# Designing a Minibinder Against Holo-[acyl-carrier-protein] Synthase

The target is holo-[acyl-carrier-protein] synthase from a Dadabacteria bacterium, possibly one domain of it. The enzyme attaches the phosphopantetheine arm to acyl carrier protein. Every structure and outcome here was computed, not measured, and may be wrong.

Target sequence: MVSGIGIDMVRNSRIENLIERWGEKFLRKVFTDDELAQNGDGKNRNISYAANYAVKEAFVKALGTGFRRGIKFHNIAVKRNELGKPFIDLRGSTKEIAEQRGLTRIHTTISHDGEYSVAVVILED

Starting minibinder, 70 residues: QSLFFSAKSLKIVRKAIDSAVKMMKEKGIKGFYFPIPPDDKDKDKKEQAKKIKEFFNEAAKKYYGPNFSQ

The two are predicted to dock like this:
Amino acid sequence: MVSGIGIDMVRNSRIENLIERWGEKFLRKVFTDDELAQNGDGKNRNISYAANYAVKEAFVKALGTGFRRGIKFHNIAVKRNELGKPFIDLRGSTKEIAEQRGLTRIHTTISHDGEYSVAVVILED
Amino acid sequence: QSLFFSAKSLKIVRKAIDSAVKMMKEKGIKGFYFPIPPDDKDKDKKEQAKKIKEFFNEAAKKYYGPNFSQ
Repeated sequence: MVSGIGIDMVRNSRIENLIERWGEKFLRKVFTDDELAQNGDGKNRNISYAANYAVKEAFVKALGTGFRRGIKFHNIAVKRNELGKPFIDLRGSTKEIAEQRGLTRIHTTISHDGEYSVAVVILED
Repeated sequence: QSLFFSAKSLKIVRKAIDSAVKMMKEKGIKGFYFPIPPDDKDKDKKEQAKKIKEFFNEAAKKYYGPNFSQ
């Protein structure tokens, strides 16, 4: 049964500007080591970071809790399978909260272009 | 977070929602309850929520059938 749906849109240039201004401080606060390694070194890395950021925001919106006690961006790893499809890997206190809520499945989709990244997150319990 | 939907950004939002509802149908999710939009005094956020609801209903009718209802 679907227990939550969240959507978020991020302008790709916003993420680019945060990286230019704050560098590693921003990246390490928001993204996991897996995400930093998976995004590589290409010109499209900022779009990939924006997409992952949108997924994290959409997940938090789907829960309906915001970034409150125990929910942290770096506990929401956005990974891609061998087919390039995104999935969410929860860790730490954020995983514990999801389990306490009874979430059984977390689904996500991403759409993006040169200007925007949009993510939808669907929660099942 | 964007506070304003342009014609171009509406297109990408609609596409994302269409893909999500298609994925729900393909994964055997039998239906869904659309979450009530936040009761927000911000007029732009209310209009954004209304558009998002419209796109979900549009996609639900497409993939779950024209008589889809909660």

The starting design laid its first helix along the target's strands. Binder residues Ile12, Val13 and Ala16 rested on target Val118, Ile17 on Ile7, Ala20 on Val120 and Met24 on Ile122. At the helix ends, Lys8 formed a salt bridge with Glu115, and Lys27 lay against His107. The loops added Phe5 on Met9, Ile29 on Val2 and Glu124, Phe32 on Val2, and Pro35 on Ile5. From the second helix, Ile52 reached Ile7 and Phe56 reached Ile5.

Each trial changed the parent sequence, meaning the best design so far.

## Trial 1: Positions 16, 24, 27 and 35

The first trial combined Ala16Leu + Met24Leu + Lys27Phe in helix 1 with Pro35Val in the loop after it. The set is predicted to weaken binding greatly, so the parent sequence stayed. Ala16 had rested on target Val118, Met24 on Ile122, Lys27 on His107 and Pro35 on Ile5; the variant gave no dependable placement to compare. Leucine's extra bulk at position 16 may have crowded the interface, but the four swaps were not separated.

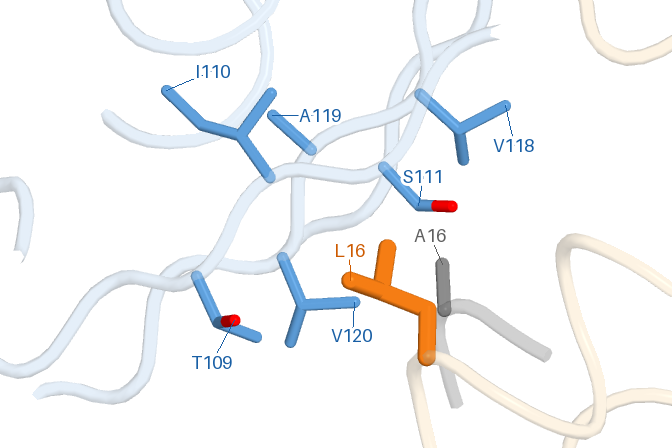
Close-up of Ala16Leu with target residues Thr109, Ile110, Ser111, Val118, Ala119 and Val120; the old side chain is gray, the new one orange and the target's residues blue. Each close-up shows one of several predicted models, with close polar atoms joined by dashes; some don't hold up in repeat predictions, and the text doesn't count them.

## Trial 2: Positions 12, 13, 23 and 64

Next came Ile12Glu + Val13Ile + Met23Phe in helix 1 and Tyr64Phe in helix 2. This combination ranked lower than the parent sequence, which was kept. Ile12 had touched target Ser111, Tyr116 and Val118, Val13 had touched Val118, and Met23 had lain on His107, Thr108 and Thr109. Tyr64 had no steady contact. The new contacts could not be read reliably. One plausible cost was glutamate's charge, placed where isoleucine had met Val118.

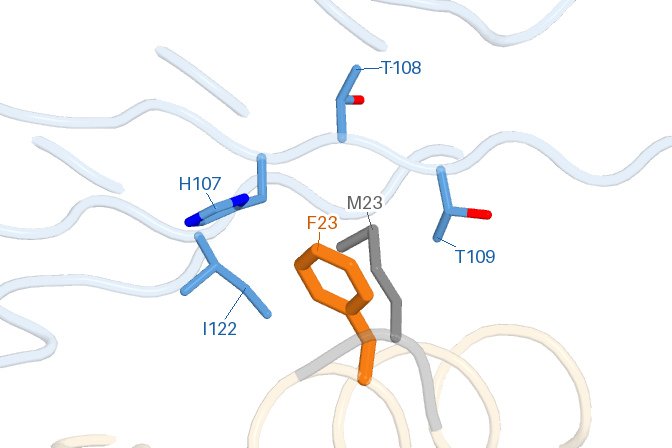
Close-up of Met23Phe with target residues His107, Thr108, Thr109 and Ile122.

## Trial 3: Positions 5 and 32

Two loop residues changed together: Phe5Leu + Phe32Lys. The calculation disfavored the pair, and neither swap was carried forward. In the parent sequence, Phe5 sat against target Met9 and Phe32 against Val2. No trustworthy arrangement emerged for their replacements. Lysine probably suited the surface near Val2 poorly, since it put a charge where an aromatic ring had met a hydrophobic residue.

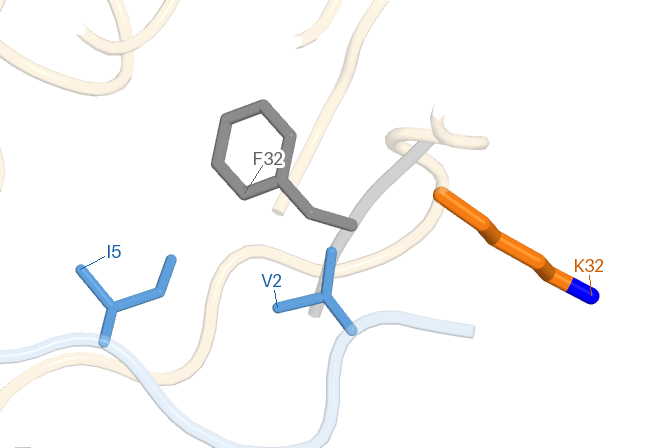
Close-up of Phe32Lys, laid onto the earlier design's pose, with target residues Val2 and Ile5.

## Trial 4: Positions 8, 20, 24 and 32

This trial joined Lys8His + Ala20Val + Met24Ala in helix 1 to Phe32Val in the following loop. Together they are predicted to weaken binding by a large margin, leaving the parent sequence unchanged. Lys8 had paired with target Glu115, Ala20 had met Val120, Met24 had covered Ile122, and Phe32 had touched Val2. The variant's placement was too uncertain to show what replaced these contacts. Shortening Met24 to alanine may have left Ile122 less covered, though any partner could share the blame.

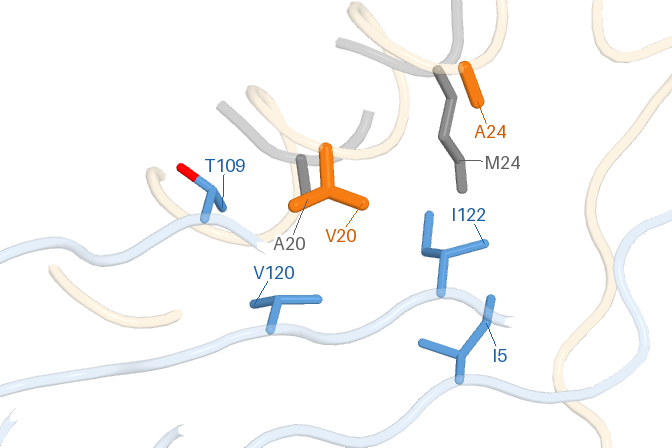
Close-up of Ala20Val and Met24Ala with target residues Ile5, Thr109, Val120 and Ile122.

## Trial 5: Positions 19 and 34

Ser19Asp in helix 1 was paired with Phe34Leu in the loop beyond it. The pair ranks far higher, so both swaps entered the parent sequence. Ser19 had only grazed target Thr109, whereas Asp19 formed a hydrogen bond to Ser111. Residue 34 had no steady target contact before or after, and Val13 lost its contact with Val118. The new polar contact may have helped, but the trial does not separate it from Phe34Leu.

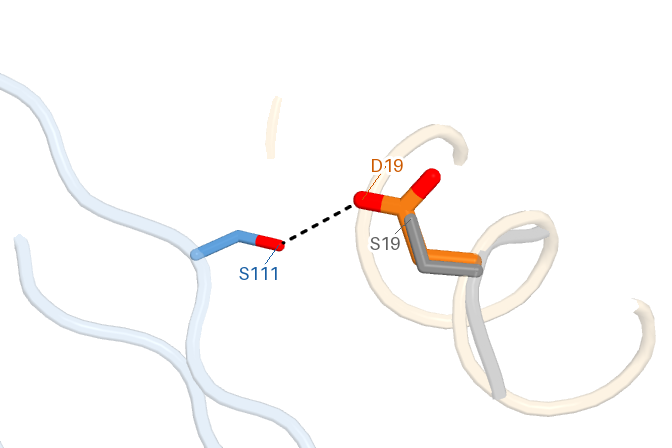
Close-up of Ser19Asp with target residue Ser111.

## Trial 6: Positions 1 and 20

Gln1Asp, at the start of the chain, was tried with Ala20Tyr in helix 1. The calculation strongly disfavored this pair, and the parent sequence stood. Gln1 had no steady target contact, while Ala20 rested on Val120. Neither new residue could be placed with assurance. Tyrosine is much larger than alanine and may not have fitted against Val120.

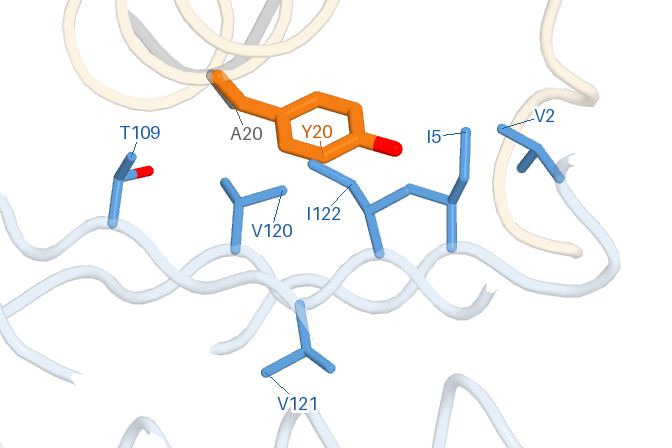
Close-up of Ala20Tyr, laid onto the earlier design's pose, with target residues Val2, Ile5, Thr109, Val120, Val121 and Ile122.

## Trial 7: Positions 12, 20, 31 and 33

Helix 1 received Ile12Gly + Ala20Val, and the next loop received Gly31Tyr + Tyr33Phe. The set ranks far lower, and none of it was retained. Ile12 had touched target Tyr116 and Val118, and Ala20 had touched Val120; Gly31 and Tyr33 had made only marginal contact with Val2 and Ile5. The replacement contacts remained unresolved. Glycine has no side chain to cover Val118, a likely loss among four simultaneous changes.

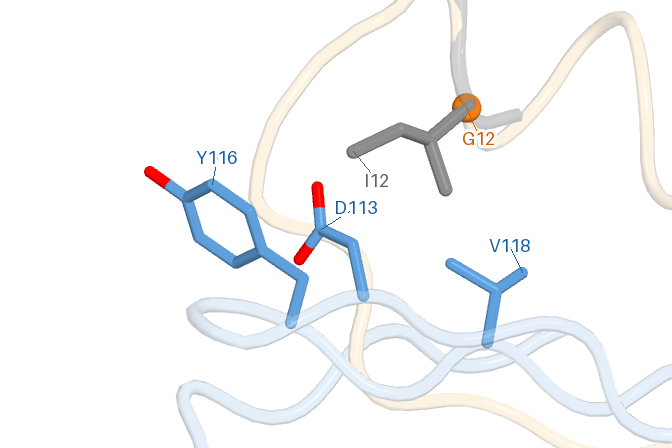
Close-up of Ile12Gly, laid onto the earlier design's pose, with target residues Asp113, Tyr116 and Val118.

## Trial 8: Positions 3 and 17

Here Leu3Ile in the first loop accompanied Ile17Phe in helix 1. Binding is predicted to weaken greatly, so both original residues remained. Leu3 had lain against target Met9, Arg11 and Tyr116, and Ile17 against Ile7. The model offered no firm position for either new side chain. Both swaps stayed hydrophobic, so side-chain size or shape may have mattered more than polarity.

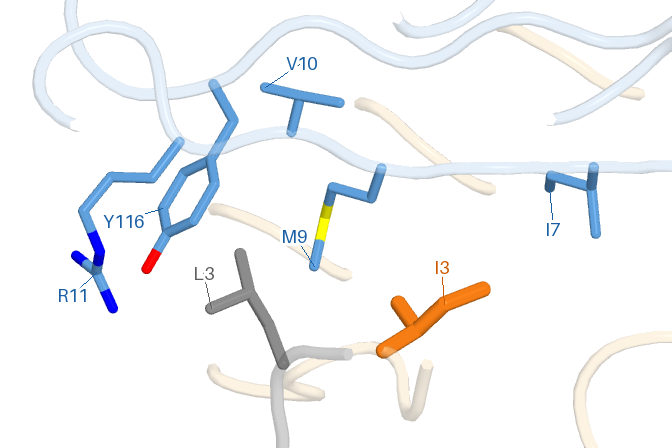
Close-up of Leu3Ile with target residues Ile7, Met9, Val10, Arg11 and Tyr116.

## Trial 9: Positions 12, 29, 33 and 35

Ile12Asp in helix 1 was combined with three loop swaps, Ile29Leu + Tyr33Trp + Pro35Val. The combination is heavily disfavored by the calculation, and the parent sequence was retained. Ile12 had met target Tyr116 and Val118, Ile29 had met Val2 and Glu124, and Tyr33 had just reached Ile5. Pro35 no longer had a steady contact in this parent. No settled interface appeared for the variant. Aspartate probably brought an unfavorable charge beside Val118.

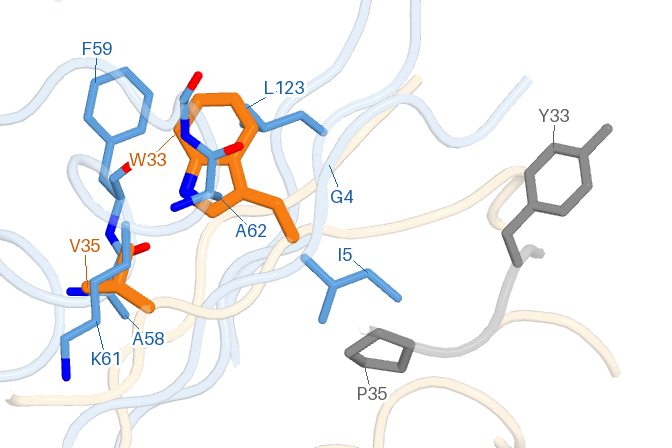
Close-up of Tyr33Trp and Pro35Val, laid onto the earlier design's pose, with target residues Gly4, Ile5, Ala58, Phe59, Lys61, Ala62, Leu63 and Leu123.

## Trial 10: Positions 1 and 29

Gln1Glu was tested with Ile29Gly, both in loops. This pair ranks far lower than the parent sequence, which carried on unchanged. Gln1 had no steady contact, but Ile29 had rested on target Val2 and Glu124. The variant's own contacts were not dependable. Removing the isoleucine side chain would take away hydrophobic cover from Val2, a plausible cause that the pairing cannot confirm.

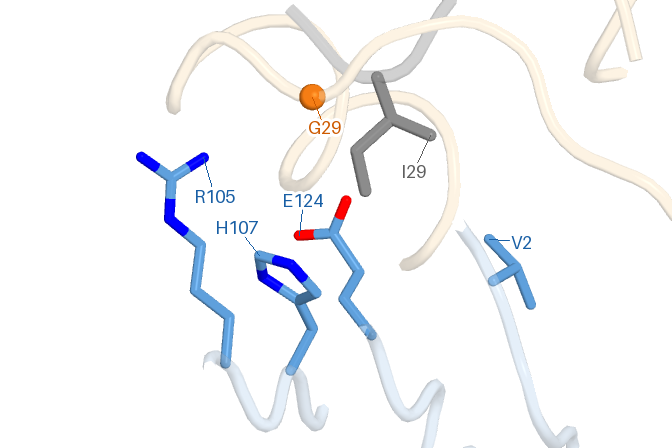
Close-up of Ile29Gly with target residues Val2, Arg105, His107 and Glu124.

## Trial 11: Positions 5, 16, 17 and 29

Four swaps were made at once: Phe5Val and Ile29Lys in loops, Ala16Glu and Ile17Arg in helix 1. They are predicted to weaken binding severely, and all were dropped. The original side chains had met target Met9 (Phe5), Val118 (Ala16), Ile7 (Ile17), and Val2 with Glu124 (Ile29). Their replacements had no reliable modelled position. Three of the four introduced charge at largely hydrophobic contacts, which probably carried a cost.

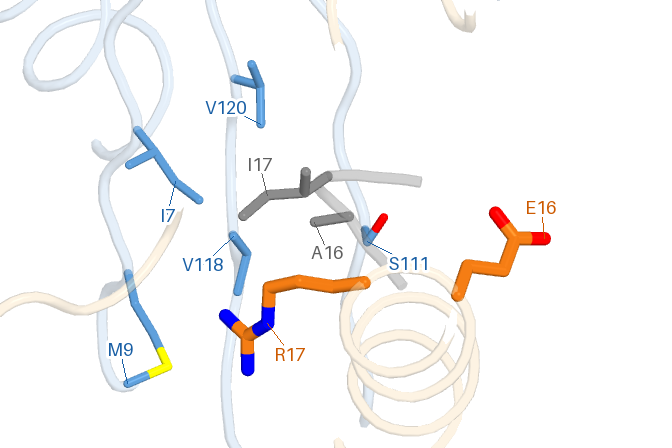
Close-up of Ile17Arg and Ala16Glu, laid onto the earlier design's pose, with target residues Ile7, Met9, Ser111, Val118 and Val120.

## Trial 12: Positions 1 and 13

Gln1Phe at the chain start was joined by Val13Phe in helix 1. The pair ranks lower, so the parent sequence kept Gln1 and Val13. This time the interface could be read. Phe1 made marginal contact with target Asp8 and Lys61, where Gln1 had made none. Phe13 settled against Ile7, Met9 and Val118, which Val13 had only brushed. The added contacts do not explain the poorer result.

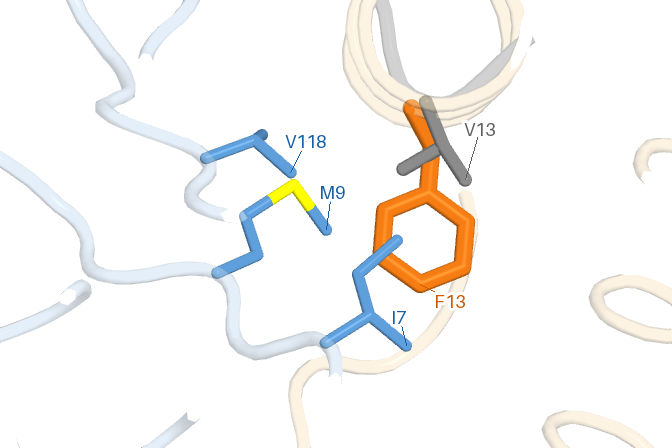
Close-up of Val13Phe with target residues Ile7, Met9 and Val118.

## Trial 13: Positions 3, 9, 24 and 33

The next set was Leu3Pro + Ser9Ala + Met24Leu + Tyr33Lys, spanning the first loop, helix 1 and the second loop. It is strongly disfavored by the calculation and was not adopted. Leu3 had touched target Met9, Arg11 and Tyr116; Ser9 had touched Met9 and Tyr116; Met24 had covered Ile122; Tyr33 had grazed Ile5. The new arrangement was unresolved, and the old contacts do not show which swap did the harm.

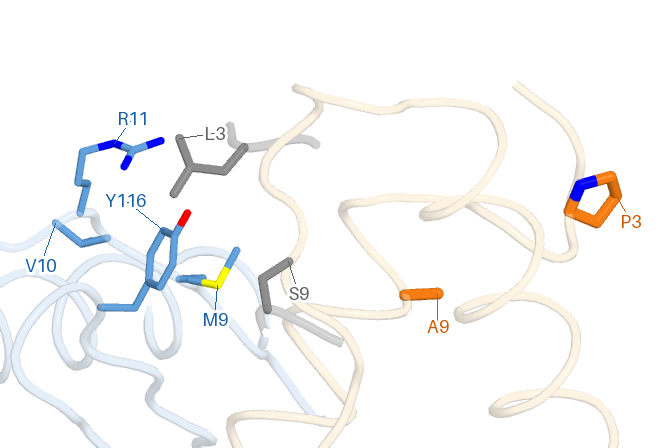
Close-up of Leu3Pro and Ser9Ala, laid onto the earlier design's pose, with target residues Met9, Val10, Arg11 and Tyr116.

## Trial 14: Positions 1 and 23

Gln1Phe returned, now with Met23Tyr in helix 1. Binding is predicted to weaken by a wide margin, and the parent sequence held. Gln1 had no steady contact, while Met23 had lain across target His107, Thr108 and Thr109. Tyrosine's contacts there could not be established. A rigid aromatic ring may suit this site less well than methionine's flexible chain.

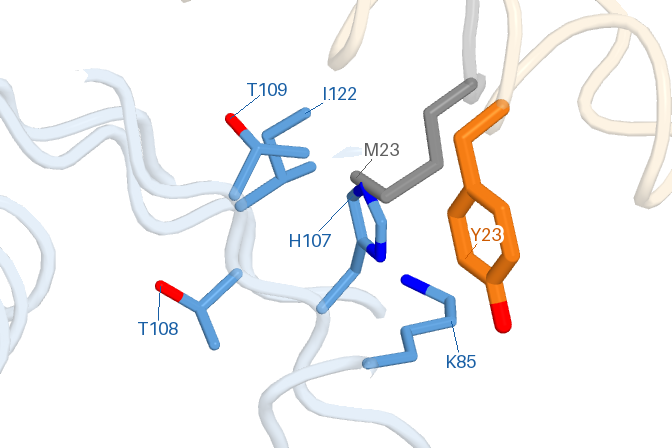
Close-up of Met23Tyr with target residues Lys85, His107, Thr108, Thr109 and Ile122.

## Trial 15: Positions 1 and 16

Gln1Glu was paired with Ala16Glu in helix 1. The two-swap variant ranks far lower, and neither change was kept. Ala16 had sat against target Val118, whereas Gln1 had no steady contact. The model gave no clear view of either glutamate. Charge beside Val118 is a reasonable suspect, although Gln1Glu was present too.

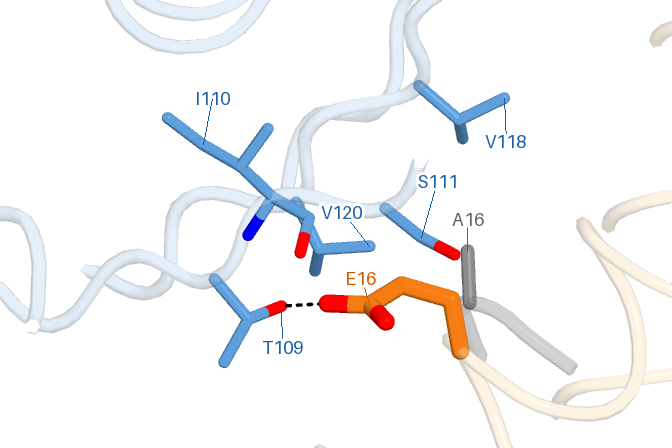
Close-up of Ala16Glu with target residues Thr109, Ile110, Ser111, Val118 and Val120.

## Trial 16: Positions 3, 9, 24 and 31

Leu3Pro + Ser9Ala reappeared, this time with Met24Ala in helix 1 and Gly31Ser in the second loop. The calculation disfavored the group by a large margin, so the parent sequence was unchanged. Leu3 and Ser9 had both met target Met9 and Tyr116, with Leu3 also on Arg11. Met24 had covered Ile122, and Gly31 had hardly reached Val2. The variant's contacts were indeterminate. Alanine's smaller side chain may have exposed Ile122, but the effects remain mixed.

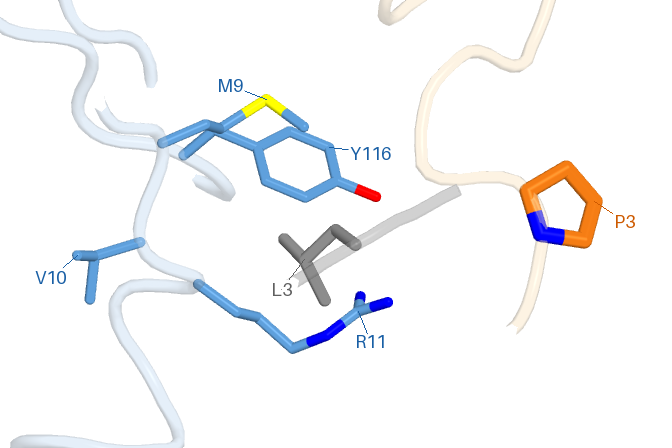
Close-up of Leu3Pro, laid onto the earlier design's pose, with target residues Met9, Val10, Arg11 and Tyr116.

## Trial 17: Positions 20 and 27

Both swaps, Ala20Leu + Lys27Asn, fell in helix 1. Together they are predicted to weaken binding greatly, and the parent sequence remained in place. Ala20 had rested on target Val120, and Lys27 on His107. Neither replacement had a reliable pose. Leucine may have been too bulky beside Val120, while asparagine's shorter chain may also have mattered.

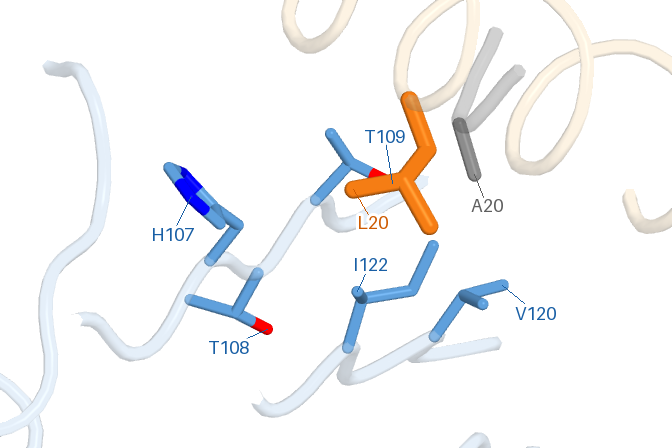
Close-up of Ala20Leu with target residues His107, Thr108, Thr109, Val120 and Ile122.

## Trial 18: Positions 6, 12, 23 and 33

This trial brought together Ser6Asn in the first loop, Ile12Val + Met23Leu in helix 1, and Tyr33Lys in the second loop. The set is favored by the calculation, and all four swaps joined the parent sequence. Asn6 gained a hydrogen bond to target Tyr116. Val12 touched Ser111, His112, Asp113 and Val118, losing Tyr116, and its backbone hydrogen-bonded to Ser111. Leu23 kept only Thr109 of Met23's three contacts, and Lys33, like Tyr33, barely reached Ile5. Elsewhere, Val13 regained Val118, Lys15 met Ser111, and Ala16's backbone bonded to Thr109. These added contacts may account for the gain, but no single swap can claim it.

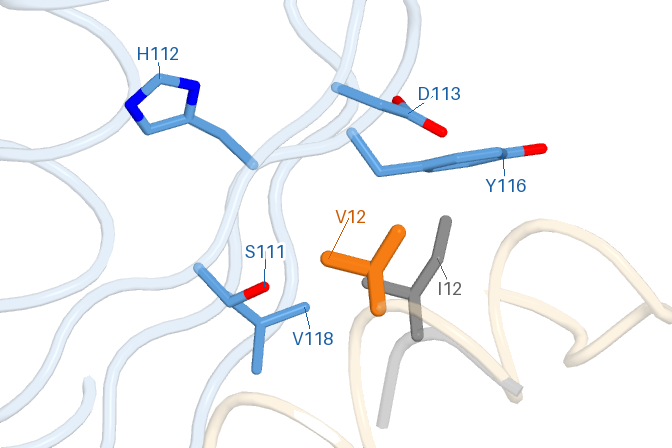
Close-up of Ile12Val with target residues Ser111, His112, Asp113, Tyr116 and Val118.

## Trial 19: Positions 9 and 27

Ser9Ala was combined with Lys27Ala, near opposite ends of helix 1. The pair ranks far lower, so Ser9 and Lys27 stayed. Ala9 still touched target Met9 and Tyr116. Ala27 kept its backbone hydrogen bond to Arg105 but lost the side-chain contact with His107. The binder also shifted: Leu23 gained His107, Leu34 gained Ile5 and Phe56 gained Ile7, while Leu3 lost Met9, Asn6 lost its bond to Tyr116 and Ile29 lost Val2. Losing lysine's long side chain may have contributed.

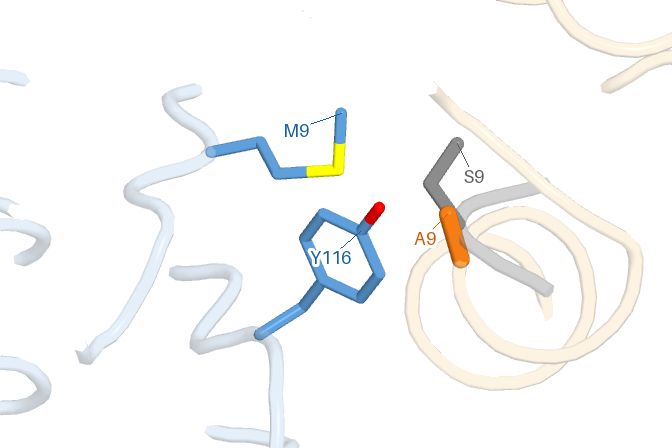
Close-up of Ser9Ala with target residues Met9 and Tyr116.

## The final design

The best design was the parent sequence from Trial 18, carrying Ser6Asn + Ile12Val + Ser19Asp + Met23Leu + Tyr33Lys + Phe34Leu. It ranks far higher than the start.

Final sequence: QSLFFNAKSLKVVRKAIDDAVKLMKEKGIKGFKLPIPPDDKDKDKKEQAKKIKEFFNEAAKKYYGPNFSQ

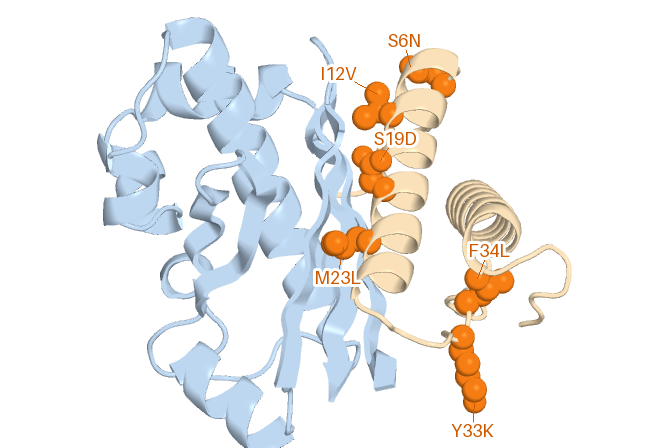
The whole final complex, with the target pale blue, the binder pale orange and the side chains that differ from the start shown as orange spheres.

## What this target wants from a binder

The predictions favor a first helix that covers the target's strands with modest hydrophobic side chains. Val12, Val13 and Ala16 meet Val118, Ile17 meets Ile7, Ala20 meets Val120, and Met24 meets Ile122. Acidic residues at position 12 or 16, and arginine at 17, appeared only in lower-ranked sets. So did every larger residue tried at 20. At 23, leucine belonged to a favored set, while phenylalanine and tyrosine did not.

Polar residues appear useful at the edges. Lys8 pairs with Glu115, Asn6 bonds to Tyr116, and Lys27 reaches His107; no replacement tried at 8 or 27 was favored. Asp19 bonded to Ser111 when introduced, but rests on Thr109 in the final model, so its role is less certain.

In the loops, the predictions favor keeping Leu3 and Phe5 near Met9, Ile29 on Val2, and Phe32 and Pro35 around Val2 and Ile5. Position 33 seems more tolerant, since lysine appeared in both a favored and a disfavored set. The main things to avoid are charge against the hydrophobic strands, added bulk at Ala20, and loss of side chains that cover Val2, Val118 or Ile122. Because every trial combined swaps, these remain leads to test one at a time.